A minibinder against the sulfurtransferase TusA

A loop proline, next to a cysteine and just ahead of a helix, is the landmark of this site on TusA, a sulfurtransferase from Actinomycetes. A 78-residue minibinder lays its second and third helices across that loop and the helical surface beside it. All structures and binding effects here are computed rather than measured, and may be mistaken.

The target sequence: MTGPDEVTRPAAPTAPAEVLDCRGQRCPLPVIGLARRLPELPVGAVLRVLADDPAAAVDIPAWCRMRGQEFVAAHSEGPGYEVRRTH

The starting binder: NYFERKMLKLLKKVKKIAKKIDDEDVDTGYEIIMNAGQTMLKDKSLSKKQEKKAIKIFKSYVETFEKVVEEKIKEKNQ

This is the structural model for those sequences.
Amino acid sequence: MTGPDEVTRPAAPTAPAEVLDCRGQRCPLPVIGLARRLPELPVGAVLRVLADDPAAAVDIPAWCRMRGQEFVAAHSEGPGYEVRRTH
Amino acid sequence: NYFERKMLKLLKKVKKIAKKIDDEDVDTGYEIIMNAGQTMLKDKSLSKKQEKKAIKIFKSYVETFEKVVEEKIKEKNQ
């Protein structure tokens, strides 16, 4: 028995491996950037996307559902969205 | 109705723009724009003021997407 990895447990938030700055971009540009950058990171890595277009709050979670990636968080104090590469 | 016809016209324009080039960024933009537009069409709770605002916002989506496609075509032709 090698510990608790038999069942996926909620993990503590992991510091993002990379920050993608899409501030000043209109949608759909932040989602295009997210889709391009996330596969460049290791599986399990968290990408923080900075986007100030209000549409990103809907578009980024929708893209995660459409691609089977994990939407981790929207930060309450800034224009940040965290997405985890799951595959 | 006017909102539905206007939104469907914009979505048809997005489809035409996306067909101009085979590109992964274009495919990503196409998918998210279509999802947004179809979601707005299904929302029967919008007021007339909200409908006008939605049309303006969606026109901005289409304009931004068109610029993305134009840049990709330009890059491919180099």

The first variant is Gly29→Lys in the binder's second helix, where the glycine grazes target Pro28 and Ile32. As far as binding goes, the change is predicted to be severely detrimental. No reliable pose emerges, probably because a long, charged side chain has no room where the helix passes so close.

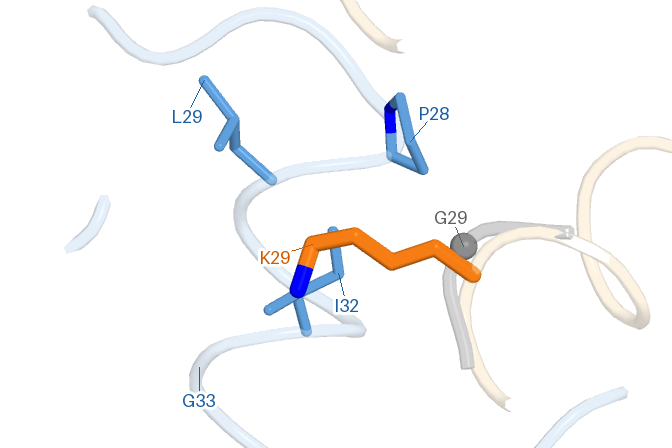
Gly29→Lys laid onto the earlier pose, with the old residue gray, the new one orange, and target Pro28, Leu29, Ile32 and Gly33 blue. Here and below, any dashes link polar atoms that lie close in one sampled model; the discussion ignores those that don't recur across predictions.

Next comes Ile32→Val/Lys67→Glu. The binder's own Ile32 nestles among target Val31, Asp59, Ala62, Trp63 and Met66, while Lys67 has no lasting partner. The modelled interface is worse than that of the starting design. Valine loses Ala62 and Met66, and Glu67 makes no steady contact. Thinner packing may be the cost, but the two changes cannot be separated.

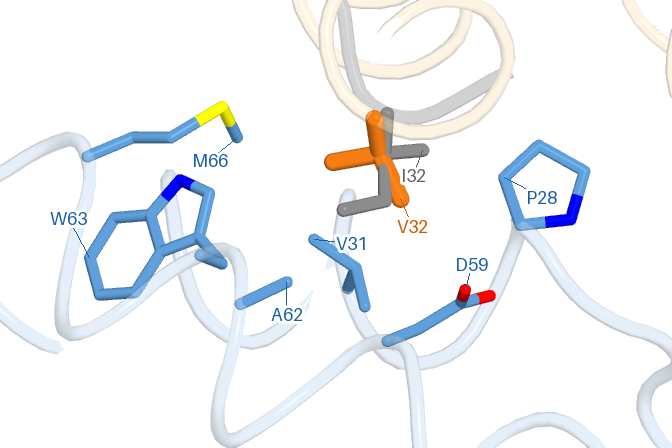
Ile32→Val among target Val31, Asp59, Ala62, Trp63 and Met66.

Ile32→Trp replaces the same isoleucine, on the patch around target Val31 and Trp63. Given this change, the binder is expected to bind less well. Tryptophan keeps the old partners and adds Pro28, but binder Asp25 slips off target Ile32, and binder Thr28 off Val31 and Ala35. The large ring seems to displace the helix, despite new contacts with target Arg36.

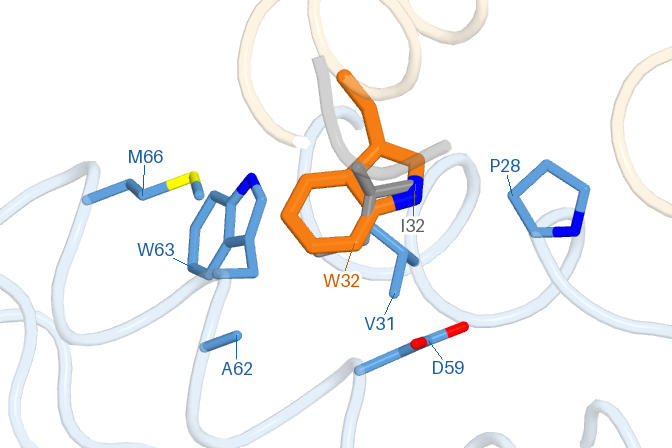
Ile32→Trp with target Pro28, Val31, Trp63 and Met66.

Lys72→His alters a third-helix lysine that lies near the similarly charged target Arg36. For binding, the predicted effect is strongly harmful. The binder can no longer be placed with confidence. Removing a repulsion would ordinarily help, and the contacts do not explain this result.

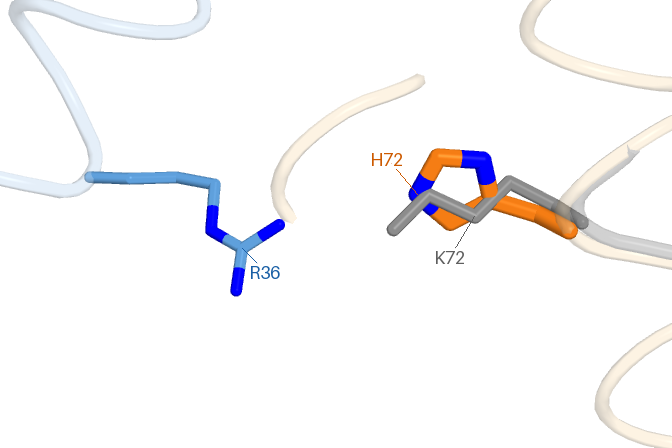
Lys72→His near target Arg36.

Thr64→Ser removes a methyl group from a third-helix residue resting on target Pro28 and Leu29. The computed interface falls below that of the best design so far, still the starting one. Serine trades that packing for a hydrogen bond to the backbone of target Cys27, which apparently does not repay the loss.

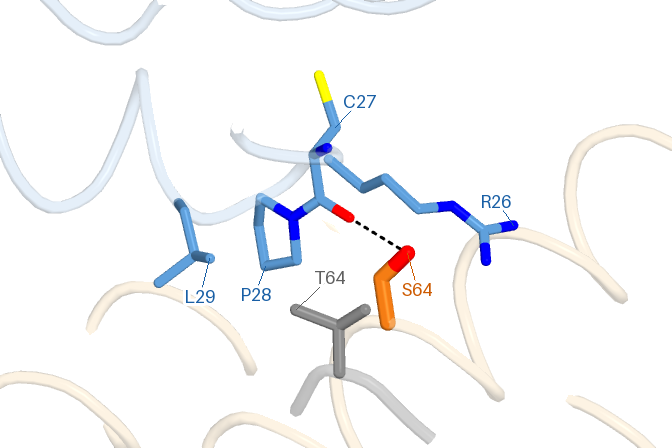
Thr64→Ser beside target Arg26, Cys27, Pro28 and Leu29.

One turn along, Val68→Phe changes a residue that leans on target Leu29 and Ile32. With it, the binder is predicted to bind better. Phenylalanine meets the same partners, and its broad ring probably covers these aliphatic side chains more fully. Phe68 is carried forward.

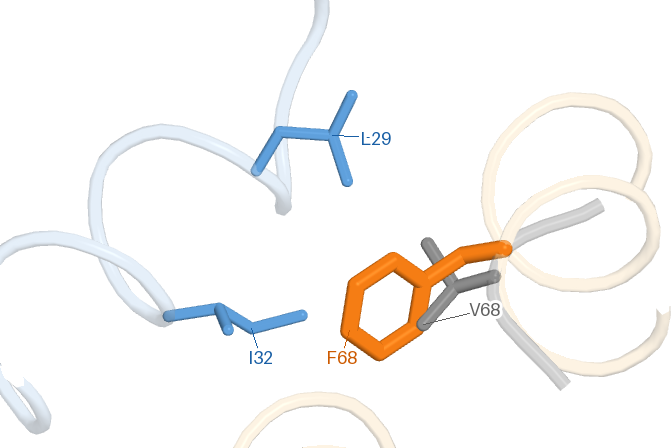
Val68→Phe against target Leu29 and Ile32.

On that background comes Ile32→Arg, where the binder's isoleucine now touches target Val31, Asp59, Ala62 and Trp63. In terms of predicted binding, this is highly detrimental. There is no dependable pose. Although Asp59 offers an opposite charge, the surroundings are mostly nonpolar, and burying arginine there is presumably too costly.

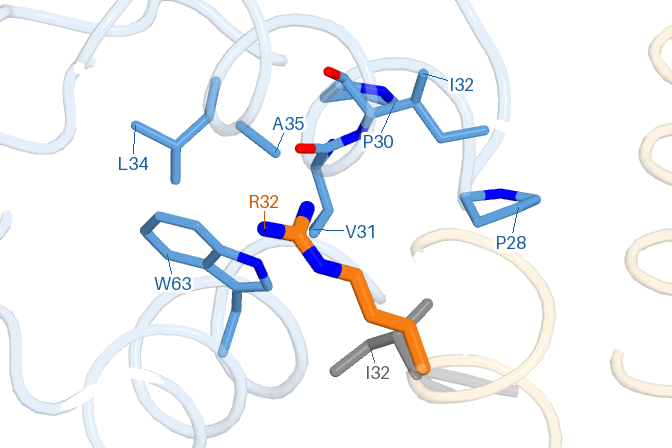
Ile32→Arg laid onto the earlier pose, near target Pro28, Val31, Ile32 and Trp63.

Ile32→Lys puts a slimmer, positively charged side chain in place of the same isoleucine, against target Val31 and Trp63. The modelled interface is far poorer than that of the best design so far. Again the binder finds no convincing placement, which suggests that this patch tolerates long, positive side chains badly.

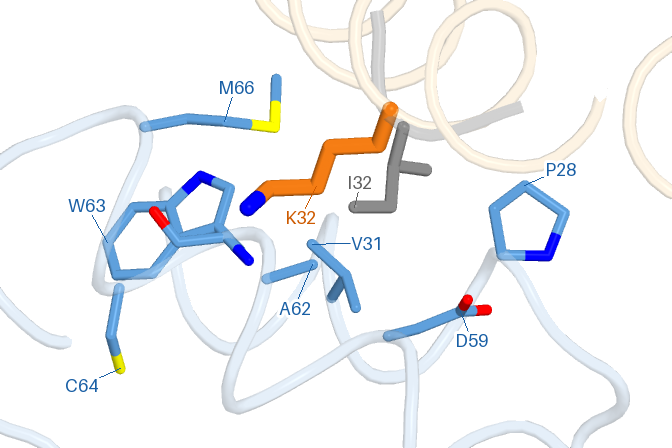
Ile32→Lys laid onto the earlier pose, near target Val31, Asp59, Trp63 and Met66.

Ile32→Val/Ala36→Tyr shortens that isoleucine and enlarges an alanine one turn away, which only brushes target Asp59. Given both, the binder is expected to bind far better. Val32 holds target Val31, Asp59 and Trp63, while Tyr36 reaches Ala55 and Val58. Binder Tyr61 also settles against Pro28 and Asp59, though binder Thr64 leaves Pro28 and Leu29. The wider footprint is a plausible cause, but neither change is tested alone, so the credit belongs to the pair. Both are kept.

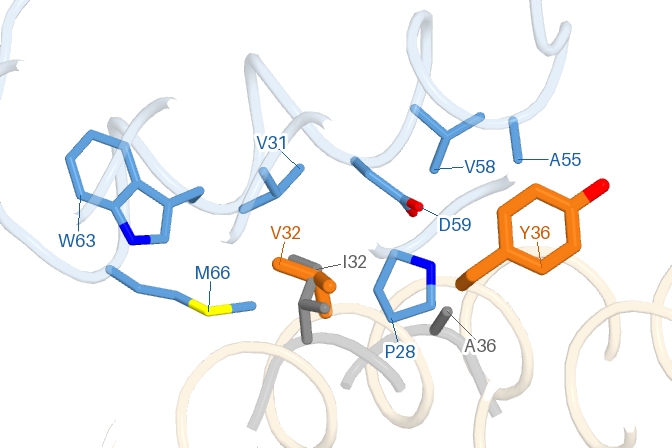
Ile32→Val/Ala36→Tyr with target Val31, Ala55, Val58, Asp59 and Trp63.

Gly29→Tyr/Phe68→Tyr changes the glycine skimming target Pro28 and Ile32, along with the ring lying on Leu29 and Ile32. Where binding is concerned, the pair is predicted to be very damaging. No trustworthy pose remains. Crowding at binder position 29 would fit the earlier lysine result, although the new hydroxyl at 68 could also contribute.

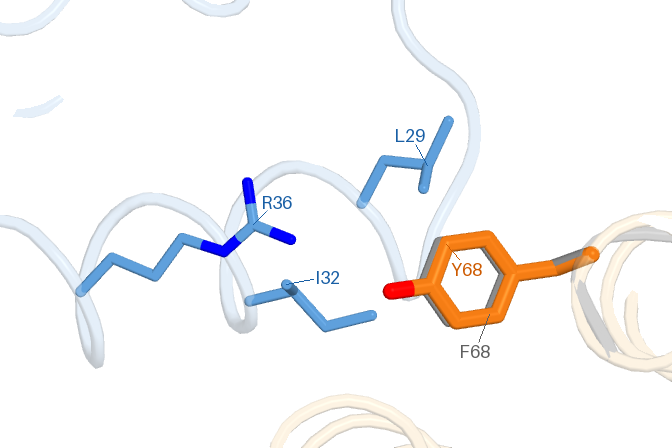
Phe68→Tyr laid onto the earlier pose, beside target Leu29, Ile32 and Arg36.

Lys53→Glu reverses a third-helix charge that has no steady contact with the target. The computed interface is about equal to that of the best design so far. Glutamate finds no partner either, which is probably why it matters so little. Lys53 stays.

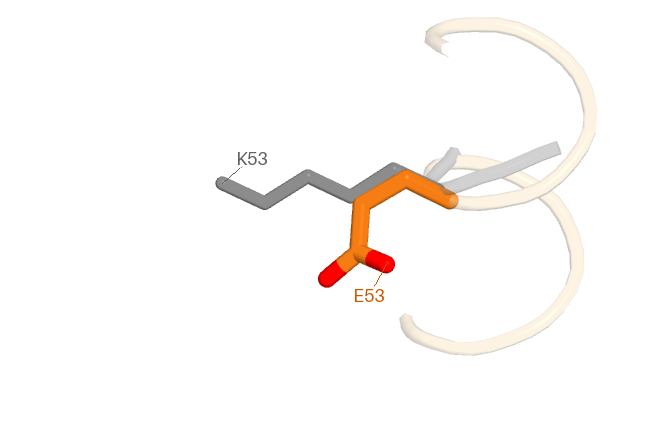
Lys53→Glu, with no target residue near enough to draw.

In the second helix, Glu31→Ser/Asn35→Leu replaces a glutamate salt-bridged to target Arg67 and an asparagine lying against Met66. With these changes, the binder is predicted to bind much more weakly. Ser31 now touches Met66 and Leu35 touches Ala62, but the salt bridge is gone. That loss is a reasonable suspect, though the leucine may share the blame.

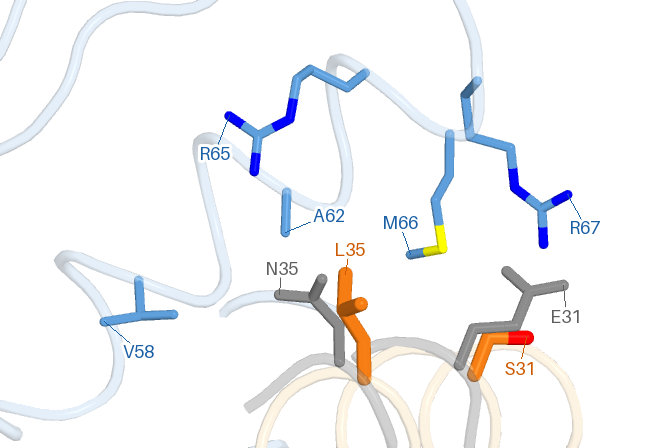
Glu31→Ser/Asn35→Leu with target Ala62, Met66 and Arg67.

Asn35→Tyr/Ser60→Asp alters the same asparagine on Met66, together with a third-helix serine now just within reach of target Arg26. The expected effect on binding is unfavorable. Tyr35 spreads over target Val58, Ala62 and Met66 and hydrogen-bonds to Arg65, while Asp60 still only skims Arg26. These richer contacts do not explain the decline, and either change could be responsible.

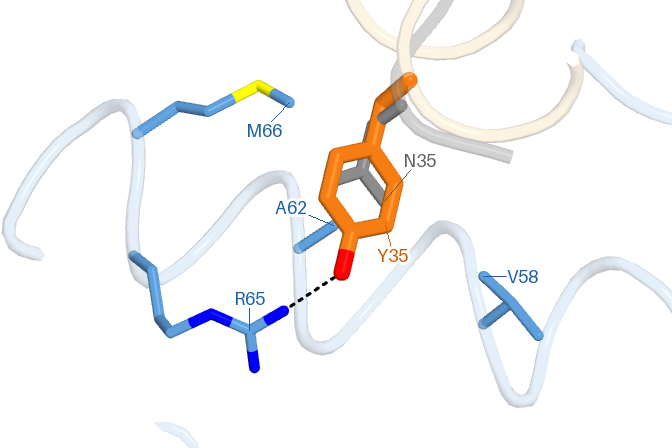
Asn35→Tyr with target Val58, Ala62, Arg65 and Met66.

Tyr36→Phe takes the hydroxyl off the binder ring that covers target Ala55 and Val58. The modelled interface is worse than that of the best design so far. Phenylalanine keeps both partners, so the hydroxyl appears to contribute something that the contacts do not reveal.

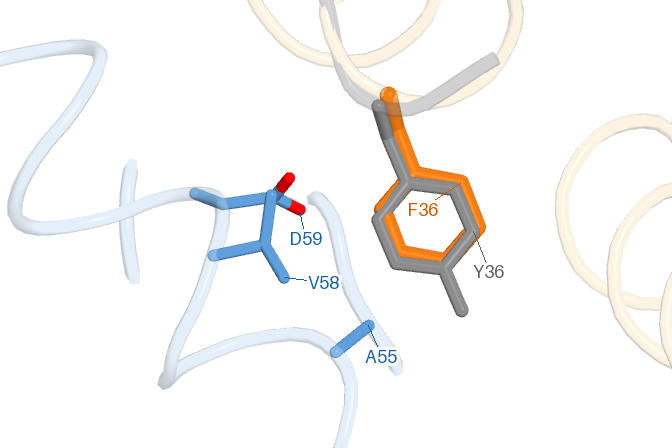
Tyr36→Phe beside target Ala55, Val58 and Asp59.

Ile33→Thr puts a smaller, more polar residue where the second helix presses on target Pro28. Given this change, the binder is expected to bind more tightly. Threonine hardly reaches the proline, but binder Phe65 now rests on it, and binder Thr64 regains Leu29. Less bulk here may let the third helix seat more closely. Thr33 is carried forward.

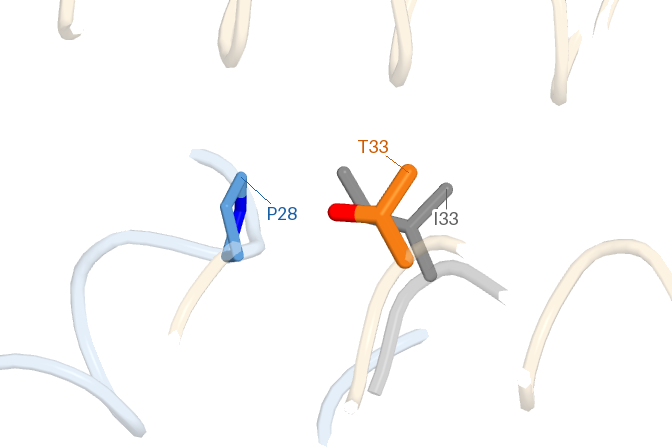
Ile33→Thr next to target Pro28.

Phe65→Tyr adds a hydroxyl to that third-helix ring on target Pro28. As far as predicted binding goes, it is neutral. Tyrosine lies on the proline too, suggesting that the ring does the work. Phe65 is retained.

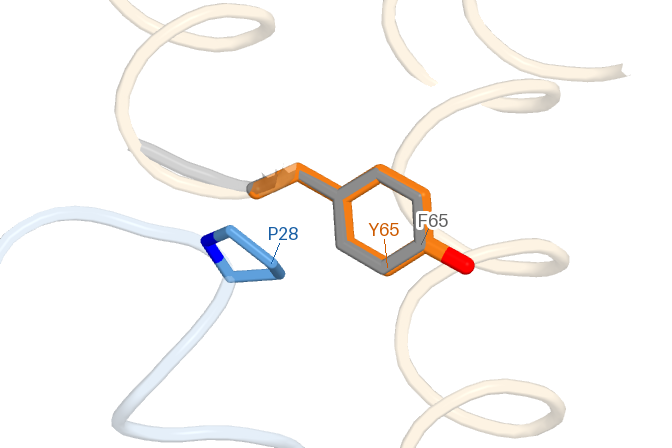
Phe65→Tyr against target Pro28.

The best design overall carries Ile32→Val/Ile33→Thr/Ala36→Tyr/Val68→Phe. It is predicted to bind far better than the start, and its interface is modelled with confidence.

Its sequence: NYFERKMLKLLKKVKKIAKKIDDEDVDTGYEVTMNYGQTMLKDKSLSKKQEKKAIKIFKSYVETFEKFVEEKIKEKNQ

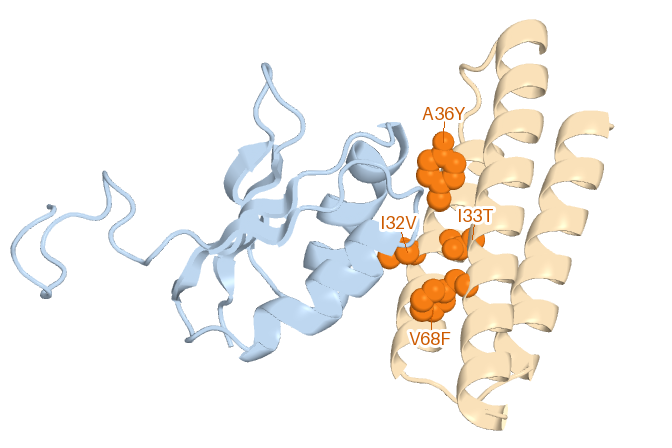
The final complex, with the target pale blue, the binder pale orange, and the side chains that differ from the start as orange spheres.

The predictions favor a binder that lays aromatic rings on this target's nonpolar patches: phenylalanine at 68 over target Leu29 and Ile32, tyrosine rather than phenylalanine at 36 over Ala55 and Val58, and either ring at 65 on Pro28. They favor a modest aliphatic residue at binder position 32, against Val31 and Trp63, with valine succeeding in the company of Tyr36. Threonine is preferred to isoleucine at 33 and to serine at 64. Binder Tyr61, which spans the Cys27–Pro28 loop and hydrogen-bonds to Asp59, also carries the modelled interface. So do binder Thr28 on Val31 and Ile32, Asn35 on Met66, and the salt bridges from binder Asp25 and Glu31 to Arg36 and Arg67, although none of these is tested alone.

The predictions argue against large side chains in place of binder Gly29, tryptophan or a positive charge at 32, histidine at 72, and both paired changes involving Asn35. Extra contact at one position is no guarantee of better predicted binding, which seems to depend on both helices sitting comfortably around the target's proline.